The surface this nanobody covers on 3-hydroxyacyl-ACP dehydratase from Chitinophagaceae takes in one side of a helix, the neighbouring strands and both ends of the chain. It offers a mix of hydrophobic side chains, charged groups and exposed backbone.

Target sequence: MLIENLYTLDSYTHEGNKIIAIITINAIHKIFAGHFPGQPVLPGVCQLQIVKEMLERGVGKPLLLSEAGVCKFLRMIDPEKTNLLTVTIDYNASAADIGCNAVISSGEVVYLKMNGNFKVLSLS

Starting nanobody: EVQLVESGGGLVQPGGSLRLSCAASGRINEIVRMGWYRQAPGKGRELVAGIDPVVGTTGYADSVKGRFTISRDNAKNTLYLQMNSLRPEDTAVYYCAFFILEYEDGVMKLKTYWGQGTLVTVSS

Predicted structure:
Amino acid sequence: MLIENLYTLDSYTHEGNKIIAIITINAIHKIFAGHFPGQPVLPGVCQLQIVKEMLERGVGKPLLLSEAGVCKFLRMIDPEKTNLLTVTIDYNASAADIGCNAVISSGEVVYLKMNGNFKVLSLS
Amino acid sequence: EVQLVESGGGLVQPGGSLRLSCAASGRINEIVRMGWYRQAPGKGRELVAGIDPVVGTTGYADSVKGRFTISRDNAKNTLYLQMNSLRPEDTAVYYCAFFILEYEDGVMKLKTYWGQGTLVTVSS
């Protein structure tokens, strides 16, 4: 886990090219002391990293975001109010290119909508 | 507005080395991804190497692994690509790209900024 102890994976379903993951954010993680004092907010960079990690688990290979399409953070995530999140990913794999549409939500509330392309790369 | 300026391209013999630089200027918020891309004549643009600054990992295309090294100077917002053991097939225009989180109309979005490119020619 590349962002150490930021979340736990509660459930993970991978059927065909669809992934549904349920995660719990650690609301007392050290990152929230700096982001932001008195008002914890799950950083956008962490949300994108969570999507990448869920996709990596499903494809079984290390990935790097190679192209960003539409990527909108529709609401702030206060982990003290909402720490149980659903990550839904629909993807298409062609050789070393993986196209991805992802949503982070809780109930009917959507926090992140993104699409982009990932590349399978040799990590150093 | 973020601007990226590449430098360091040129003509080099097979087996030689070059170091590319990409200087970023302007209002730079949270960087999600930095990378070097290349486009050879008659081909599409491909990711060569990337850095994930959130987790500090790097990744390389298979064609350049072991020969190219991507690095960053955090203090100067400058991205580098050290290219060793260059081959004629490395001939391309090299571009840097930064994927940056920015607020636009009250919504946080991921935007991609590109440099204008620097030509690398590997020929005897």

All structures and shifts in binding here come from computation, not measurement. Residues are numbered sequentially along each chain, without an antibody scheme. Each variant is built on the best design so far, called the reference, and compared with it.

## Variant 1: position 99

Q: Before I order p.Phe99Leu, does it hurt binding?

A: Yes, predicted binding suffers badly. In CDR3, the binder's Phe99 lies across the target strand from Leu65 to Ala68. Leucine keeps Leu65 and Ala68 but lets go of Ser66 and Glu67, and binder Leu110 loses its backbone hydrogen bond to target Cys71. In this setting, the smaller side chain seems to loosen the loop.

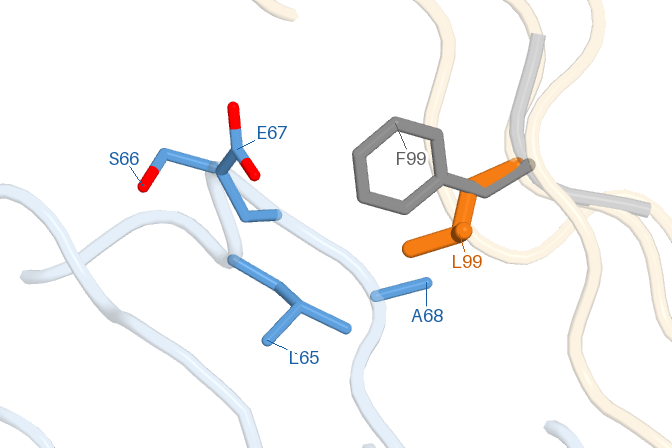
p.Phe99Leu beside target Leu65 to Ala68, with the old side chain gray, the new one orange and target residues blue. Dashes in these pictures mark polar contacts in a single prediction; the text counts only contacts that most of the models share.

## Variant 2: position 54

Q: Is p.Val54Asp expected to keep, gain or lose binding?

A: It is likely to lose a great deal. Val54, in CDR2, rests against Val45 on the target helix. The variant has no reliable modelled pose, but burying a carboxylate against a hydrophobic surface is a plausible cost.

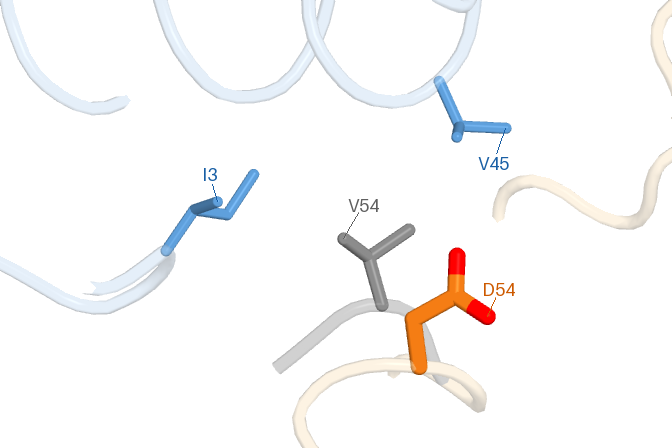
p.Val54Asp laid onto the reference pose, near target Ile3 and Val45.

## Variant 3: position 107

Q: Following p.Val107Ile, how does the binder compare with the reference?

A: It is predicted to bind comparably, and the change is not kept. Both side chains only graze target Lys72 and Phe73, so the extra carbon probably has little to do.

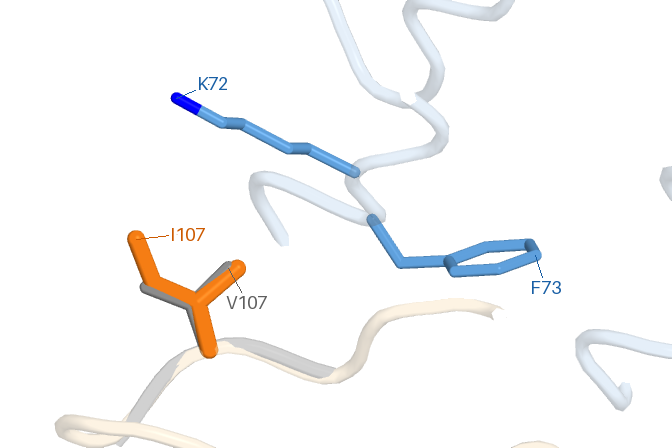
p.Val107Ile near target Lys72 and Phe73.

## Variant 4: position 54

Q: I need a binder at least as good as the reference. Does p.Val54Leu clear that bar?

A: Yes, it surpasses it in the prediction and becomes the reference. Where valine meets target Val45, leucine also reaches Ile3, Cys46 and Gln49. Filling this largely hydrophobic patch appears to outweigh a lost contact between binder Leu110 and target Leu48.

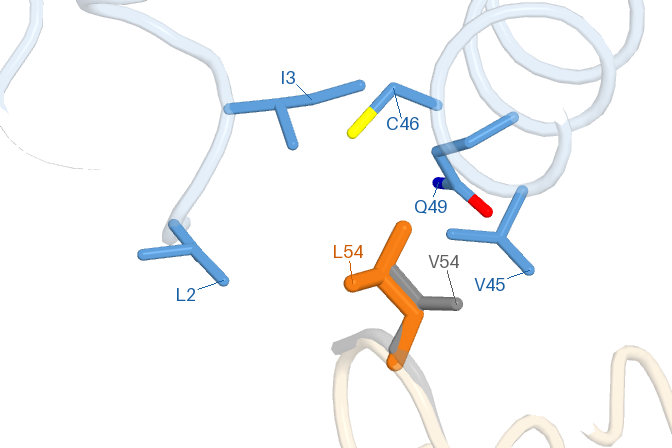
p.Val54Leu among target Leu2, Ile3, Val45, Cys46 and Gln49.

## Variant 5: position 110

Q: Can p.Leu110His out-bind the reference?

A: No, it is predicted to fall far short. The binder's Leu110 sits against target Ala68 and Cys71, pairing its backbone with the latter. Histidine touches both but loses the hydrogen bond, and binder Lys109 leaves target Lys72. The polar ring may fit too poorly to keep the backbones aligned.

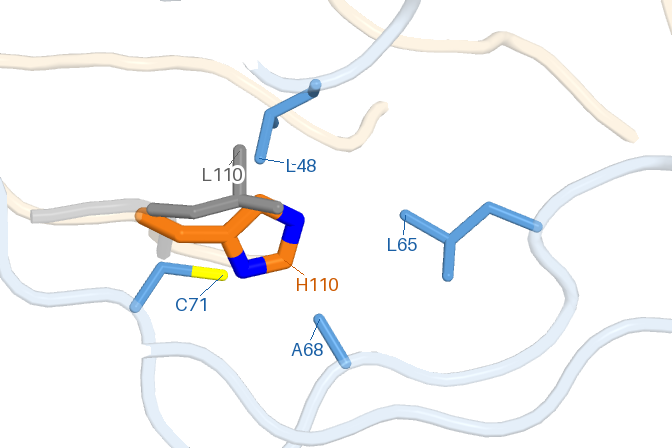
p.Leu110His with target Leu48, Leu65, Ala68 and Cys71.

## Variant 6: positions 33, 53, 99 and 108

Q: Before p.Arg33Val/p.Pro53Ala/p.Phe99Leu/p.Met108Arg goes on the order sheet, does it hurt binding?

A: Yes, modelled binding suffers. Val33 removes a positive charge near target Lys52, Arg108 preserves the backbone bond to target Phe73, and position 53 makes no lasting contact either way. However, Leu99 holds only target Leu65, and binder Leu110 loses its bond to Cys71. A looser CDR3 could be responsible, though no change is isolated.

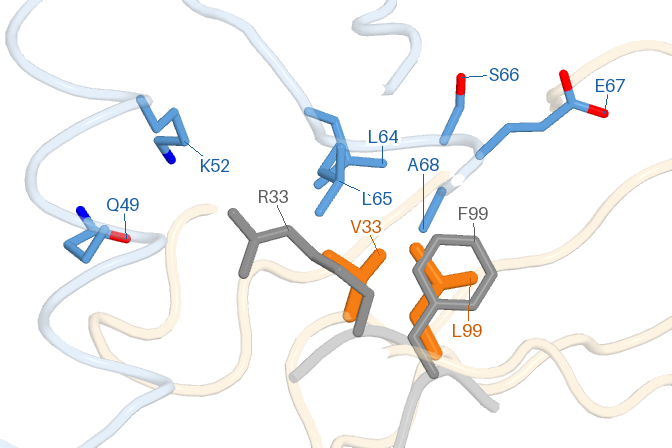
p.Arg33Val/p.Phe99Leu near target Gln49, Lys52 and Leu64 to Ala68.

## Variant 7: position 101

Q: Should I expect p.Leu101Tyr to keep, gain or lose binding?

A: Expect a large loss. The binder's Leu101 nestles among target Gly44, Val45 and Phe73. Tyrosine may be too bulky there, but the variant yields no dependable pose to confirm it.

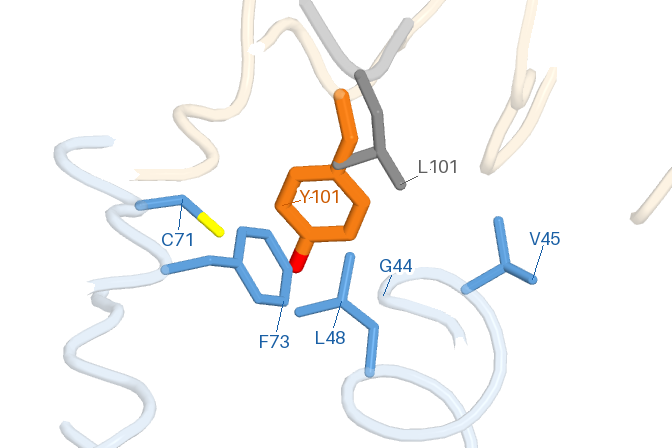
p.Leu101Tyr laid onto the reference pose, near target Gly44, Val45 and Phe73.

## Variant 8: position 109

Q: With p.Lys109Val, how does binding compare?

A: It is predicted to be better, and this becomes the reference. Both residues lean on target Lys72, so the contacts alone do not explain the gain. Valine may help by removing a positive charge beside that lysine, or by favoring an extended backbone.

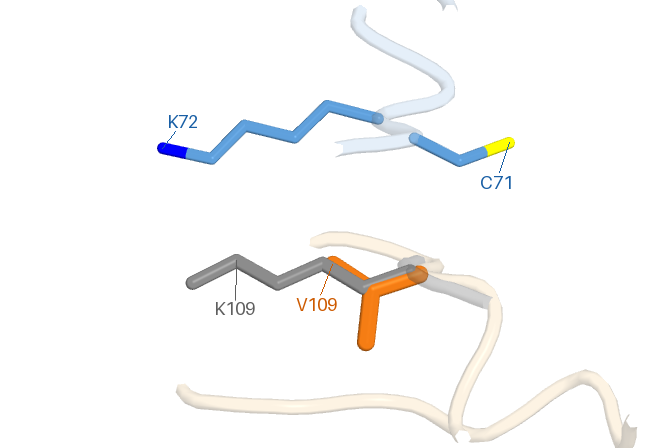
p.Lys109Val beside target Cys71 and Lys72.

## Variant 9: positions 33, 99, 109 and 112

Q: Does p.Arg33Leu/p.Phe99Met/p.Val109Arg/p.Thr112Leu at least match the reference?

A: No, its computed binding falls far short. Leu33 and Met99 retain their predecessors' packing, and Leu112 stays at the fringe. Arg109 brings a positive charge close to target Lys72, while binder Met108 and Leu110 lose their backbone bonds to target Phe73 and Cys71. Repulsion may pry this stretch away, although the other changes could contribute.

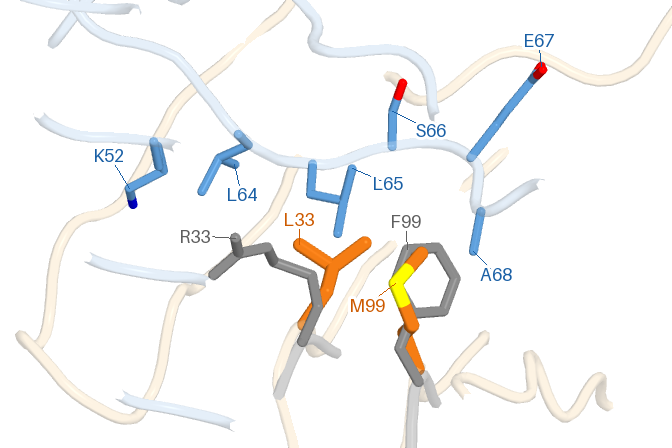
p.Arg33Leu/p.Phe99Met with target Lys52 and Leu64 to Ala68.

## Variant 10: positions 50, 52, 55 and 112

Q: Can p.Gly50Asn/p.Asp52Glu/p.Val55Asn/p.Thr112Arg beat the reference?

A: No, it is predicted to trail by a wide margin. Glu52 keeps the salt bridge to target Lys52 and Asn50 meets target Leu64, but Arg112 finds no steady partner. Asn55 gives up valine's packing against target Met1, Leu2 and Gln49, and binder Phe99 slips off Leu65 and Ala68. The lost packing may together account for the drop.

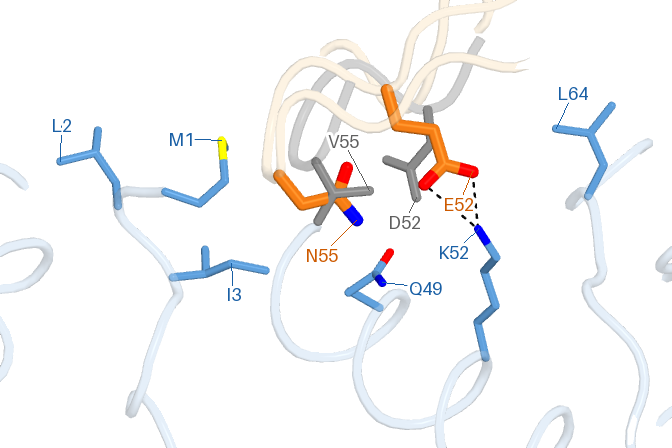
p.Asp52Glu/p.Val55Asn near target Met1 to Ile3, Gln49, Lys52 and Leu64.

## Variant 11: positions 31, 50, 59 and 110

Q: If I order p.Ile31Val/p.Gly50Glu/p.Gly59Leu/p.Leu110Tyr, does binding suffer?

A: Yes, severely, according to the prediction. Of the replaced binder residues, only Leu110 is firmly engaged, at target Ala68 and Cys71. Tyrosine could crowd that site, but with several changes and no trustworthy pose, the cause stays open.

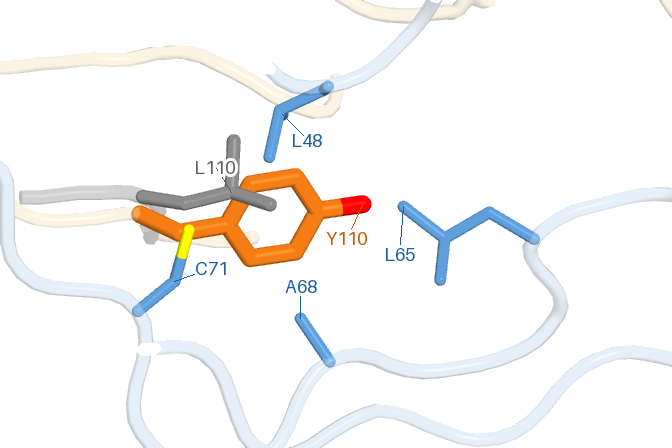
p.Leu110Tyr with target Leu48, Leu65, Ala68 and Cys71.

## Variant 12: position 99

Q: Is p.Phe99Tyr likely to keep, gain or lose binding?

A: It is expected to lose binding. Tyrosine still covers target Leu65, Glu67 and Ala68, and trades packing against Ser66 for a hydrogen bond to its backbone. That bond may not repay the cost of stripping water from the hydroxyl.

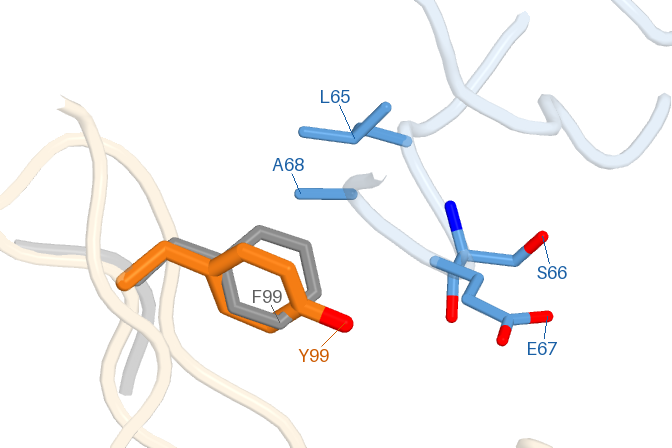
p.Phe99Tyr against target Leu65 to Ala68.

## Variant 13: positions 30, 33, 52 and 99

Q: Following p.Glu30Thr/p.Arg33Val/p.Asp52Ile/p.Phe99Leu, how does the binder compare?

A: It is predicted to bind better, and all four changes enter the reference. Val33 removes the like charge near target Lys52, while Ile52 exchanges a salt bridge for packing against that lysine and target Leu64. Thr30 stays on target Val45, and Leu99 spans Leu65 to Glu67. Elsewhere, binder Leu47 shifts onto Leu64 and binder Thr58 gains backbone hydrogen bonds to target Ser124.

A more hydrophobic cover over Leu64 may be the benefit, but no single change can take the credit. Leu99 fares badly alone, and appears with Val33 in the losing variant 6, so its surroundings seem to matter.

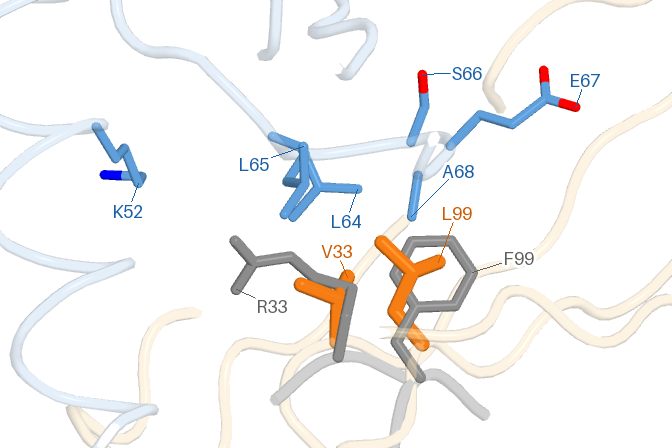
p.Arg33Val/p.Phe99Leu beside target Lys52 and Leu64 to Ala68.

## Variant 14: position 59

Q: I need something no worse than the reference. Does p.Gly59Tyr qualify?

A: Yes, it is a predicted match, though it is not carried forward. Glycine only brushes the target's tail, whereas tyrosine lies against target Leu64 and Leu121. That gain may be offset as binder Thr58 loses its backbone pairing with Ser124 and binder Val55 leaves Met1.

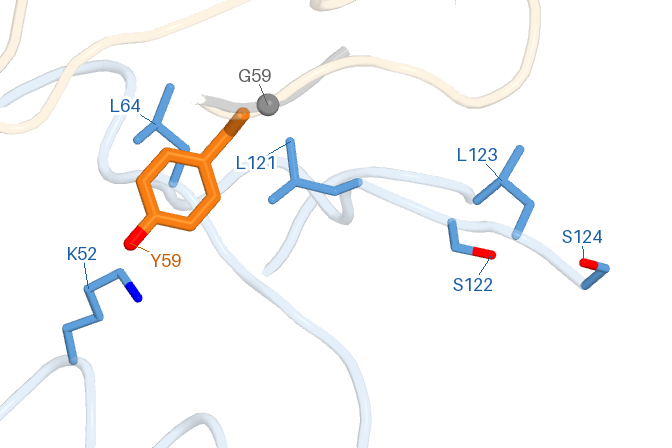
p.Gly59Tyr near target Lys52, Leu64 and Leu121 to Ser124.

## Variant 15: positions 54, 55, 59 and 109

Q: Can p.Leu54Phe/p.Val55Gly/p.Gly59Ala/p.Val109Asp out-bind the reference?

A: No, the prediction is a tie, so the reference stands. Phe54 adds target Leu2 and Ile31 while leaving Gln49, Ala59 meets target Leu121, and Asp109 forms a salt bridge with target Lys72. Meanwhile, Gly55 abandons target Met1 and Ile3, and binder Thr58 loses backbone bonds to Ser124. Gains and losses appear to cancel.

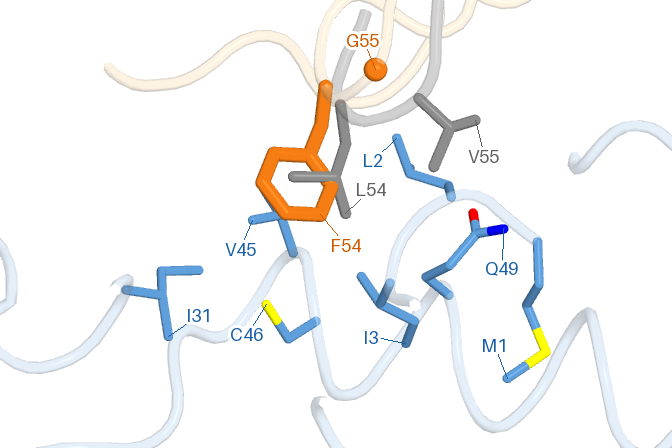
p.Leu54Phe/p.Val55Gly with target Met1 to Ile3, Ile31, Val45, Cys46 and Gln49.

## Variant 16: positions 59, 99, 108 and 110

Q: Before I order p.Gly59Leu/p.Leu99Ser/p.Met108Val/p.Leu110Met, does it harm binding?

A: Yes, predicted binding drops sharply. Leu59 gains packing along the target's tail, and Val108 and Met110 keep their backbone bonds. But Ser99 loses hold of target Leu65 to Glu67, and Met110 swaps target Leu48 and Ala68 for Leu65. Uncovering the strand at binder position 99 is a plausible cause, though it is not tested alone.

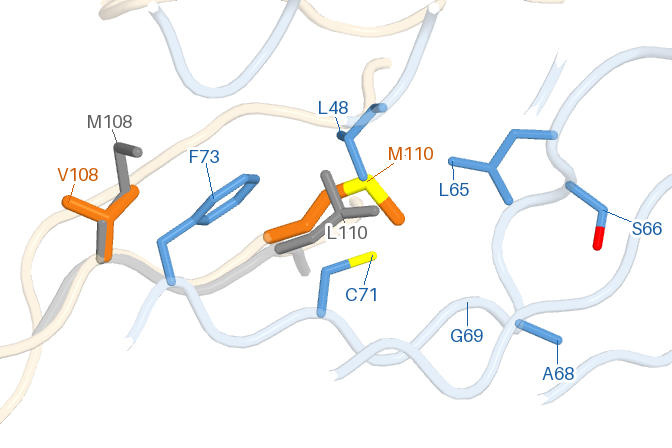
p.Met108Val/p.Leu110Met near target Leu48, Leu65, Ala68, Cys71 and Phe73.

## Variant 17: position 101

Q: On the present reference, is p.Leu101Tyr expected to keep, gain or lose binding?

A: It is expected to lose binding. Tyrosine retains target Gly44 and Phe73 but misses Val45, as binder Thr30 now does too. Together with variant 7, this suggests a site better shaped for leucine than for a long aromatic side chain.

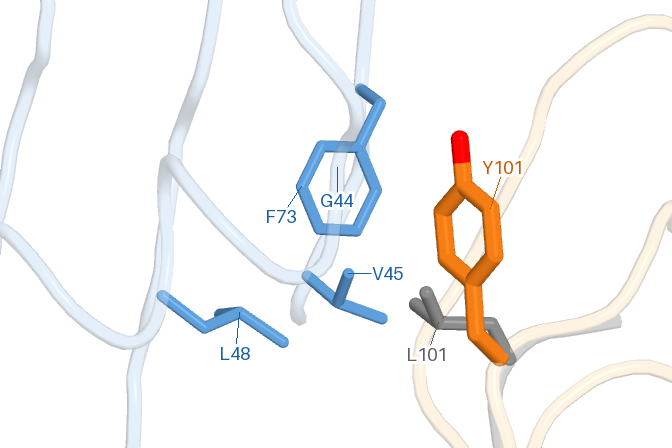
p.Leu101Tyr among target Gly44, Val45, Leu48 and Phe73.

## The best design

Variant 13 is the best overall, with a confidently modelled interface and far better predicted binding than the start. It carries p.Glu30Thr/p.Arg33Val/p.Asp52Ile/p.Val54Leu/p.Phe99Leu/p.Lys109Val.

Final sequence: EVQLVESGGGLVQPGGSLRLSCAASGRINTIVVMGWYRQAPGKGRELVAGIIPLVGTTGYADSVKGRFTISRDNAKNTLYLQMNSLRPEDTAVYYCAFLILEYEDGVMVLKTYWGQGTLVTVSS

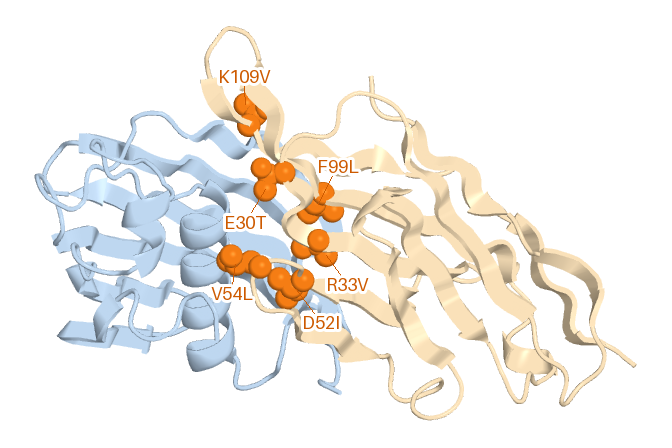
The final complex, with the target pale blue, the binder pale orange and side chains that differ from the start as orange spheres.

## What this target wants

The predictions favor well-fitted hydrophobic side chains around the target helix. Binder Leu54 reaches the patch around Ile3 and Val45, with Val55 alongside, and binder Leu101 fits between Val45 and Phe73. Binder Val33 and Ile52 cover target Leu64, though they are supported only as a set with Thr30 and Leu99. Position 99 appears to need nonpolar bulk over target Leu65 to Glu67, from phenylalanine or leucine depending on context.

They also favor preserving backbone pairing, from binder Met108 and Leu110 to target Phe73 and Cys71, while binder Thr58 and Tyr60 hold the target's tail. At binder position 109, facing Lys72, valine does better than lysine.

The predictions argue against positive charge beside the target's lysines, aspartate at binder position 54, tyrosine at 99 or 101, and histidine at 110. They give little reason to add a contact at the cost of existing packing or backbone bonds.